Client: The target is zinc finger and BTB domain-containing protein 4-like from Neognathae, possibly just one domain of it.

Its sequence: MAPVVEVSDAGHCRSLLVELNEQRLRGQFCDVTIIAEDTKFRAHKNVLAASSPFFKQALAEEPTCPTPAQVLELPGVQAGVFSDVLNFIYNSRLAVPSQAAARELGAVGRRLGISCLQGLEVGTPKEMNGSWTPPRDGGSPLTRRPG

The starting minibinder, 67 residues long: MPYYSDEELERRLEAKLEEFPDQRIQVKRYVEGGKNAYFEEQFYRFLRSQGFSLDDFERLVRILERQ

This is the structural model for those sequences.
């Protein structure tokens, strides 16, 4: 009997999150709207709930209608802060440019129960030292001709 | 080789920001936050999601840096 072949992809979790963020940015499959300071943020309930015990509980109440667009207001949360939090949820990365931003993100992180954000402090910022460049065109090596 | 003016490119961006007003906040973060790599990457990802090319992105970066 031939041995069973195991297949794995170490990049699967990252690839899935990238695709979920692409869908969010296109407004695709979004089933919840979060409102902070009159700004509407469309998102996916299951992604928010998986990232945040607060959202898990707040979004777990099922409406009487199938698949309604649920709306949840976050009083006292600045739109810019929530925008940064939402990007963190969908990218696993966040820029914290100042002490004031760290305090605001920490406060929201404690409210939402997002572990990484709860402990934000001045003095141990995330390193954002390298420059980022856009990915080059994904030209296939199979189609290239060496000089 | 798409050929349209910087003004048309900016109008296309504005139309998308009207459709996605939450992303106007992230563009503002990029412009006002000193254009750090994280916010630039978020701007790029939004633009690509909306059908902008890499060249469009590079042009918009230059346009916004002049502002």
């Amino acid at each position: 009997m031939a041995p069973v072949v195991e297949v794995s992809d170490a990049g699967h979790c990252r690839s899935l999150l990238v695709e979920l963020n692409e869908q969010r940015l296109r407004g695709q499959f979004c089933d919840v709207t979060i409102i902070a300071e009159d700004t509407k943020f469309r998102a996916h309930k299951n992604v928010l709930a998986a990232s945040s015990p607060f959202f898990k509980q707040a979004l777990a109440e099922e409406p009487t209608c199938p698949t309604p667009a649920q709306v949840l207001e976050l009083p006292g949360v600045q739109a810019g802060v929530f925008s940064d939090v939402l990007n963190f949820i969908y990218n696993s990365r966040l820029a914290v440019p100042s002490q004031a931003a760290a305090r605001e993100l920490g406060a929201v992180g404690r409210r939402l129960g997002i572990s990484c954000l709860q402990g934000l402090e001045v003095g141990t910022p995330k390193e954002m030292n390298g420059s980022w460049t856009p990915p080059r065109d994904g030209g296939s090596p199979l189609t290239r001709r060496p000089g | 080789m798409p050929y349209y003016s910087d003004e048309e490119l900016e109008r296309r961006l504005e139309a998308k920001l009207e459709e996605f007003p939450d992303q106007r906040i992230q563009v503002k973060r990029y412009v006002e936050g000193g254009k750090n790599a994280y916010f630039e990457e978020q701007f790029y990802r939004f633009l690509r999601s909306q059908g902008f090319s890499l060249d469009d992105f590079e042009r918009l970066v230059r346009i916004l840096e002049r502002q």

Where is the site?

Consultant: It spans the target's helical residues around L25 and from A79 to N91, a strand containing F41, and loops around R93 and W132. Every structure and change in binding here is computed, not measured.

Client: The first round makes binder mutations G33S and E58R. Does the variant gain or lose affinity?

Consultant: It gains predicted affinity. In helix 4, E58 has no lasting target contact, whereas R58 forms a salt bridge with target D137 and hydrogen-bonds to the P135 backbone. Binder L54 also gains contact with that proline. Position 33, in helix 2, has no steady partner either way. Neither mutation is isolated, and both enter the parent sequence, the best design so far, on which each round builds.

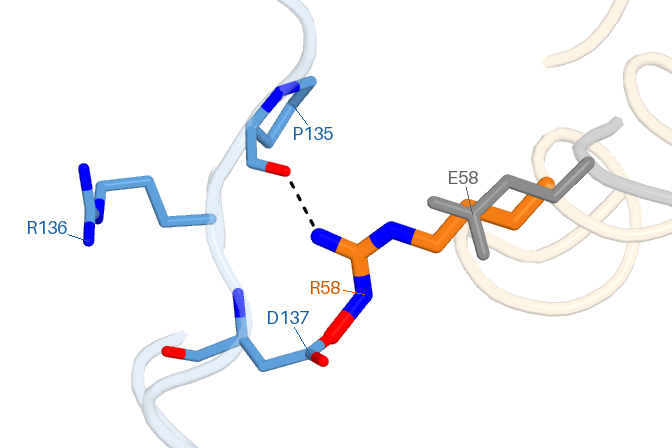
E58R near target P135, R136 and D137, with the old side chain gray, the new one orange and target residues blue. Only one of the repeated predictions is pictured each time, with dashes for its possible hydrogen bonds; the text counts only contacts that most of the models share.

Client: Does R45L do anything to binding at all?

Consultant: Yes, it strengthens predicted binding, and it is kept. In helix 3, R45 sits near target R14, another positive charge. Leucine lightly contacts target N21, L25 and N91, so it plausibly removes repulsion while adding a little nonpolar contact.

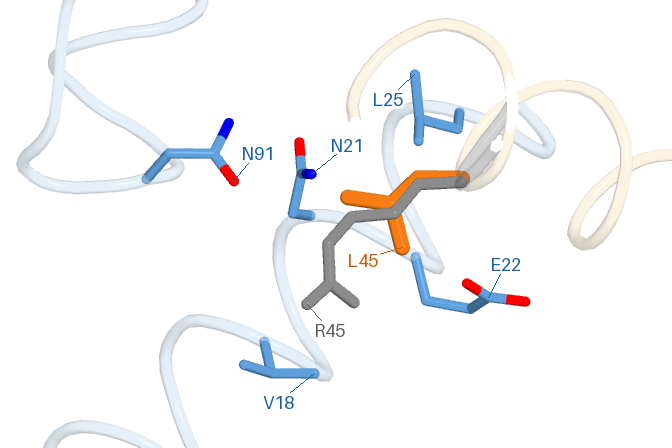
R45L beside target N21, L25 and N91.

Client: Does E40F bring stronger binding than the parent sequence has?

Consultant: No, predicted binding weakens sharply, so E40 stays. This helix 3 glutamate rests against target W132. The variant cannot be placed reliably on the target, leaving no contacts to explain the loss.

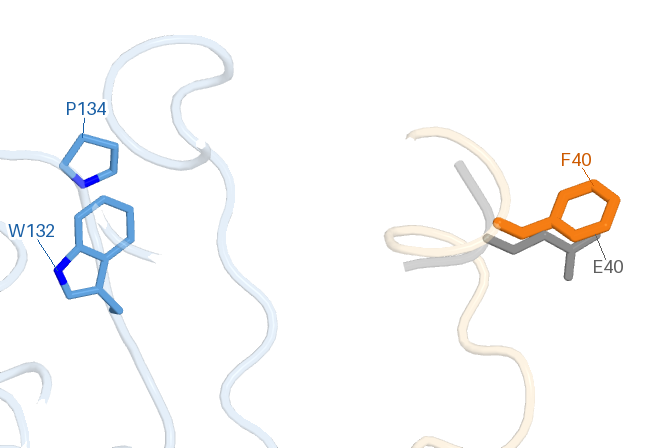
E40F with target W132 and P134.

Client: Tighter or looser binding after F20L?

Consultant: Looser, as modelled. F20, in a binder loop, lies against target L25, R26, G27 and R42, while leucine only grazes L25 and R42. The broad ring probably covers this patch better than a smaller, branched side chain, and it remains.

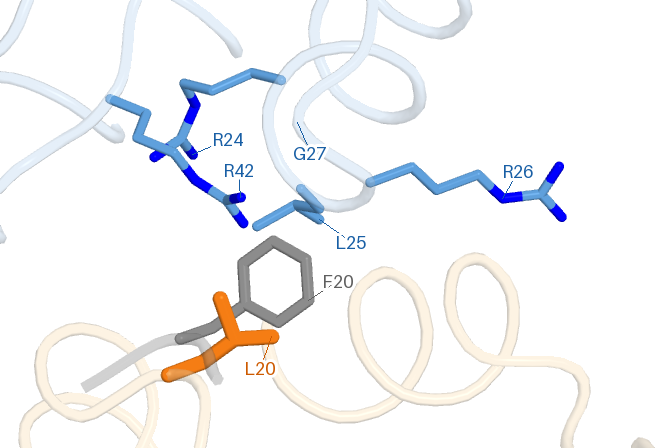
F20L beside target L25, R26, G27 and R42.

Client: How would R62F change the interaction?

Consultant: It is predicted to weaken it, so it is dropped. Neither residue at this helix 4 position holds a target contact. Binder I25 loses touch with target S83, but the contacts offer no direct explanation.

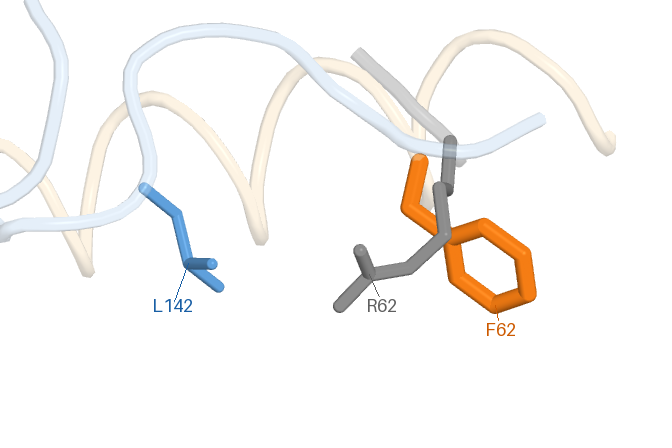
R62F with target L142.

Client: Should Y38A be considered a downgrade?

Consultant: Yes, a large predicted downgrade. Y38, in helix 3, hydrogen-bonds to the backbone of target R93 and lies along R93, L94 and A95. Alanine reaches only A95, and binder Q42 loses its hydrogen bond to target N91. Tyrosine stays, its ring and hydroxyl apparently suiting this loop.

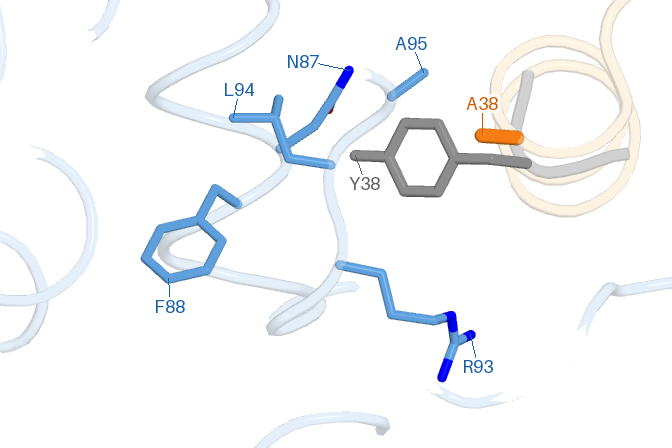
Y38A beside target R93, L94 and A95.

Client: Does the D22F variant gain or lose affinity?

Consultant: It loses a great deal of predicted affinity and is discarded. Both residues, in helix 2, contact target F41. However, binder F20 loses target R42, binder I25 loses target S83, and binder R29 loses its hydrogen bond to target G80. The bulky ring may push its neighbors out of position.

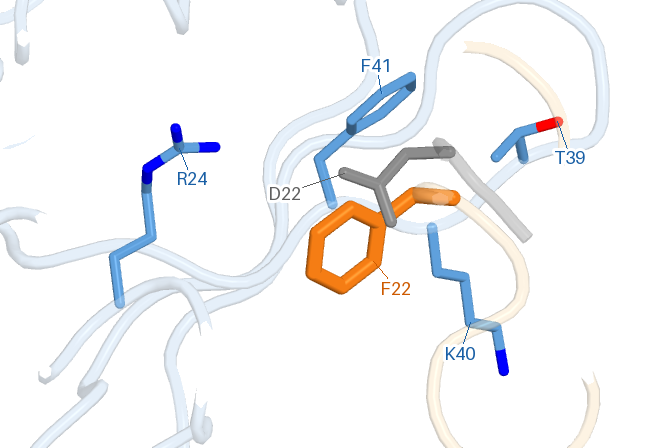
D22F near target R24, T39, K40 and F41.

Client: Does E41K affect binding at all?

Consultant: Not really, it's predicted to be neutral, and E41 stays. In helix 3, lysine gives up the salt bridge to target R93 and sits near the positive R14, but still leans on W132. That salt bridge seems dispensable.

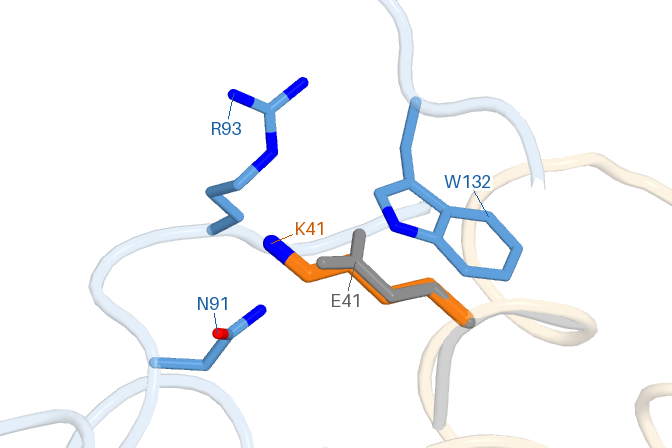
E41K beside target N91, R93 and W132.

Client: Does L45G bring about stronger binding?

Consultant: No, modelled binding weakens, so leucine remains. Glycine retains a faint contact with target L25 but none with N21 or N91. The lost surface may matter, as may glycine's tendency to destabilize helices.

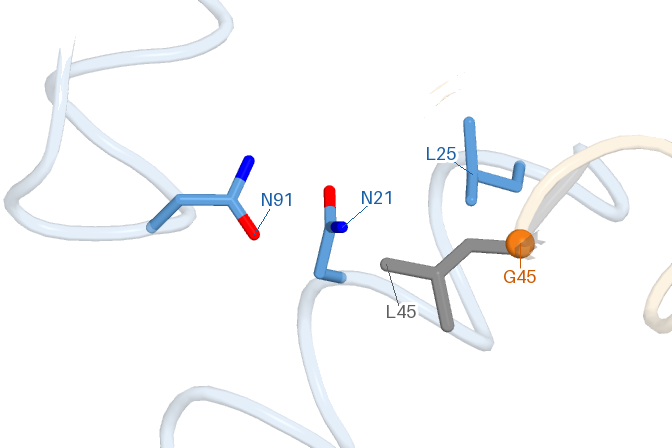
L45G with target N21, L25 and N91.

Client: Tighter or looser after R58K?

Consultant: Neither, really, in the prediction, and R58 is retained. Lysine loses both the salt bridge to target D137 and the hydrogen bond to the P135 backbone. That cautions against crediting those bonds for the first round's gain.

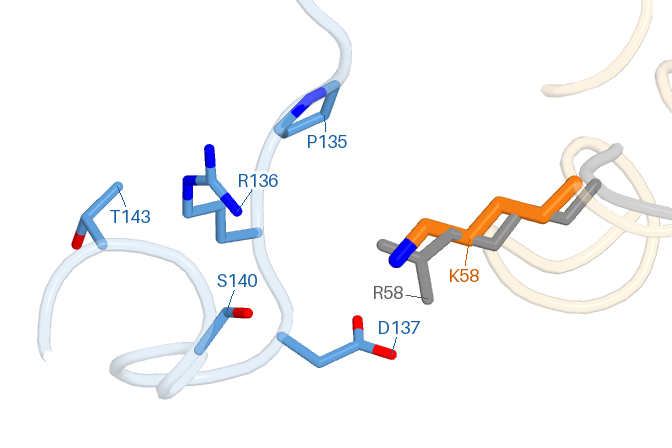
R58K near target P135, R136 and D137.

Client: How would S49A change the interaction?

Consultant: It is expected to strengthen it, and it joins the parent sequence. Both residues, in helix 3, sit against target L25 and hydrogen-bond through their backbone to R26. Binder Q23 gains contact with target L25, and binder R29 settles against target D84. Alanine favors helices and probably suits the nonpolar leucine better than serine's hydroxyl does.

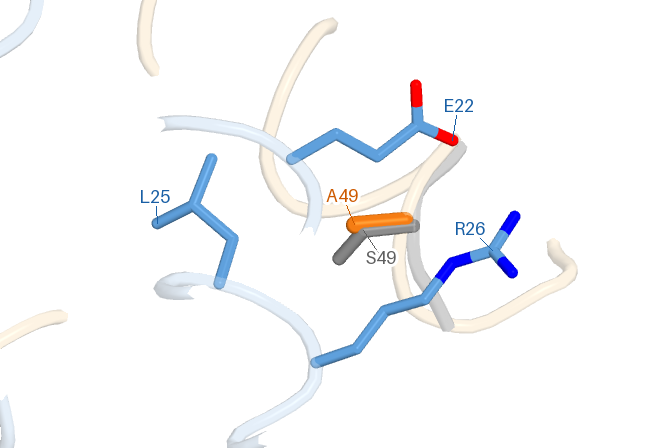
S49A beside target E22, L25 and R26.

Client: Is R29K a downgrade from that parent sequence?

Consultant: No, essentially a lateral move in predicted binding, so R29 stays. In helix 2, lysine loses the hydrogen bond to the backbone of target G80, but still touches G80 and keeps the salt bridge with D84. Either positive side chain appears to serve.

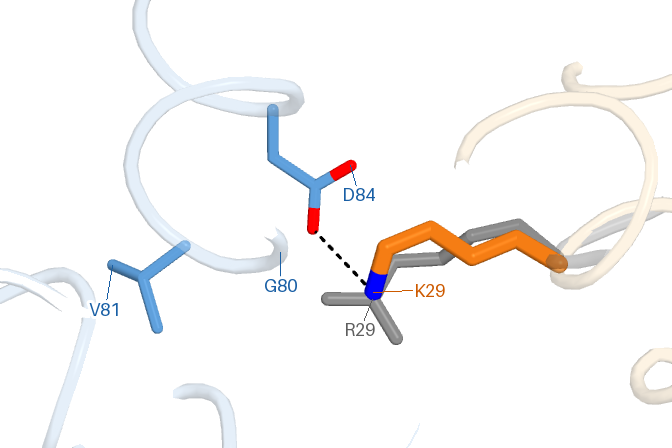
R29K with target G80, V81 and D84.

Client: Do E41L and F57W together gain or lose affinity?

Consultant: They lose predicted affinity, and neither is kept. L41 still contacts target W132 but cannot form the R93 salt bridge. In helix 4, F57 touches target W132 and P134, whereas W57 touches only P134. Binder E40 also loses W132. Poorer coverage of that tryptophan may be responsible, but the mutations' effects cannot be separated.

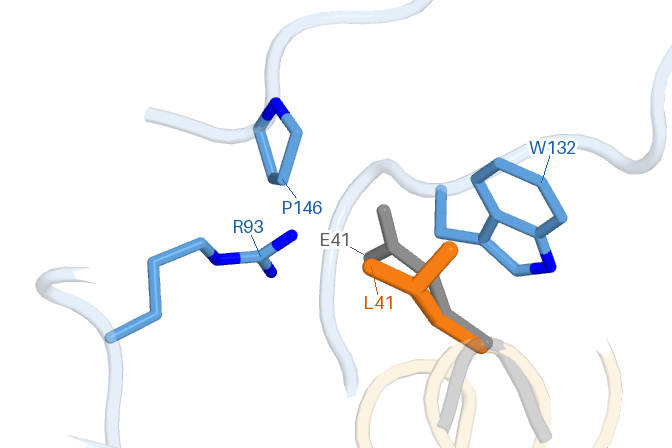
E41L beside target R93 and W132.

Client: Does E40Q do anything to binding?

Consultant: Not really, it's computed to be neutral, and it is not adopted. Glutamine only brushes target W132, where glutamate rests more fully. The negative charge seems unnecessary here.

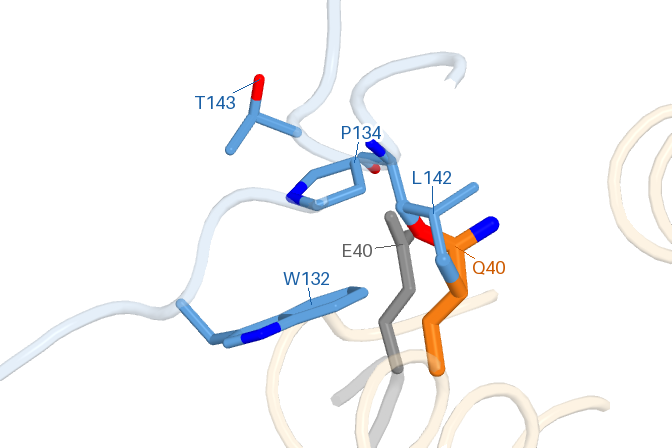
E40Q near target W132 and P134.

Client: Does Q26N bring stronger binding?

Consultant: No, predicted binding matches the parent sequence, which keeps Q26. This helix 2 glutamine hydrogen-bonds to target S83, D84 and N87, while the shorter asparagine reaches only N87. That bond may suffice, or a new contact between binder I25 and target F41 may compensate.

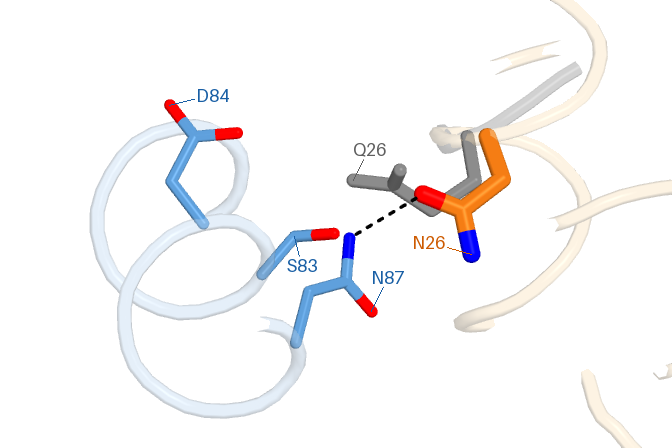
Q26N beside target S83, D84 and N87.

Client: Tighter or looser after E40R?

Consultant: Neither, by prediction, so E40 remains. Arginine trades resting against target W132 for a hydrogen bond to its backbone. With glutamate, glutamine and arginine comparable and phenylalanine far behind, this position seems to prefer a flexible, polar side chain of any charge.

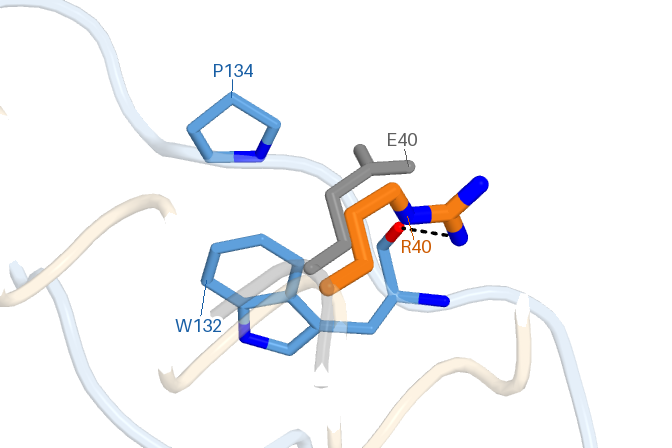
E40R with target W132 and P134.

Client: How would R29K combined with A49G change the interaction?

Consultant: The pair is predicted to weaken it and is set aside. K29 again keeps the salt bridge to target D84 without the G80 hydrogen bond. G49 keeps its backbone bond to target R26 but loses L25. Since R29K alone is neutral, A49G is the likely cause, through the missing methyl group or a less stable helix.

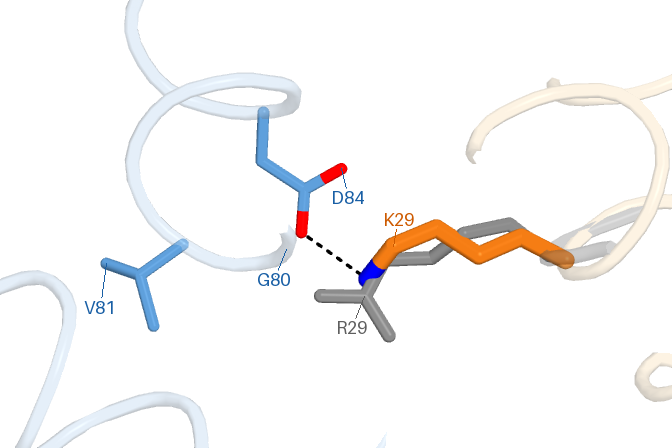
R29K beside target G80, V81 and D84.

Client: Should R48K count as a downgrade?

Consultant: No, the prediction is a lateral move, and R48 stays. In helix 3, arginine forms a salt bridge with target E22, which lysine scarcely reaches. This charge pair apparently adds little.

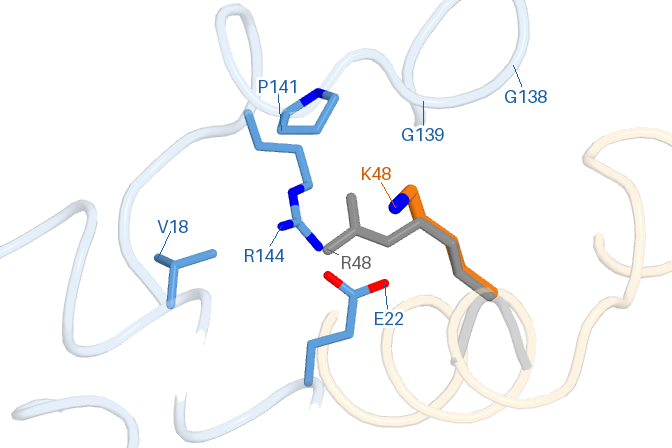
R48K near target V18 and E22.

Client: Which design is best overall?

Consultant: The one carrying G33S, R45L, S49A and E58R. It is predicted to bind far better than the start, with a confidently modelled interface.

Its sequence: MPYYSDEELERRLEAKLEEFPDQRIQVKRYVESGKNAYFEEQFYLFLRAQGFSLDDFRRLVRILERQ

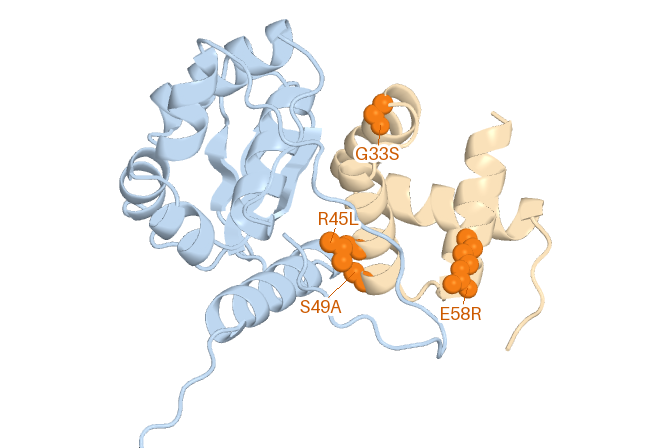
The final complex, with the target pale blue, the binder pale orange and side chains that differ from the start as orange spheres.

Client: What does this target want from a binder?

Consultant: The predictions favor aromatic side chains at binder positions 20 and 38: phenylalanine against target L25 to G27, and tyrosine along target R93 to A95. Near target L25, they favor nonpolar, helix-forming residues, with leucine at binder position 45 and alanine at 49. Keeping target W132 covered, as binder E40, E41, Y44 and F57 do, also looks useful, though that evidence is less direct.

Polar positions on the binder allow more freedom. Arginine or lysine serves at 29, 48 and 58, glutamine or asparagine at 26, and either charge at 40 and 41.

The predictions argue against phenylalanine at binder positions 22, 40 and 62, against shrinking F20 or Y38, against arginine or glycine at 45, and probably against glycine at 49.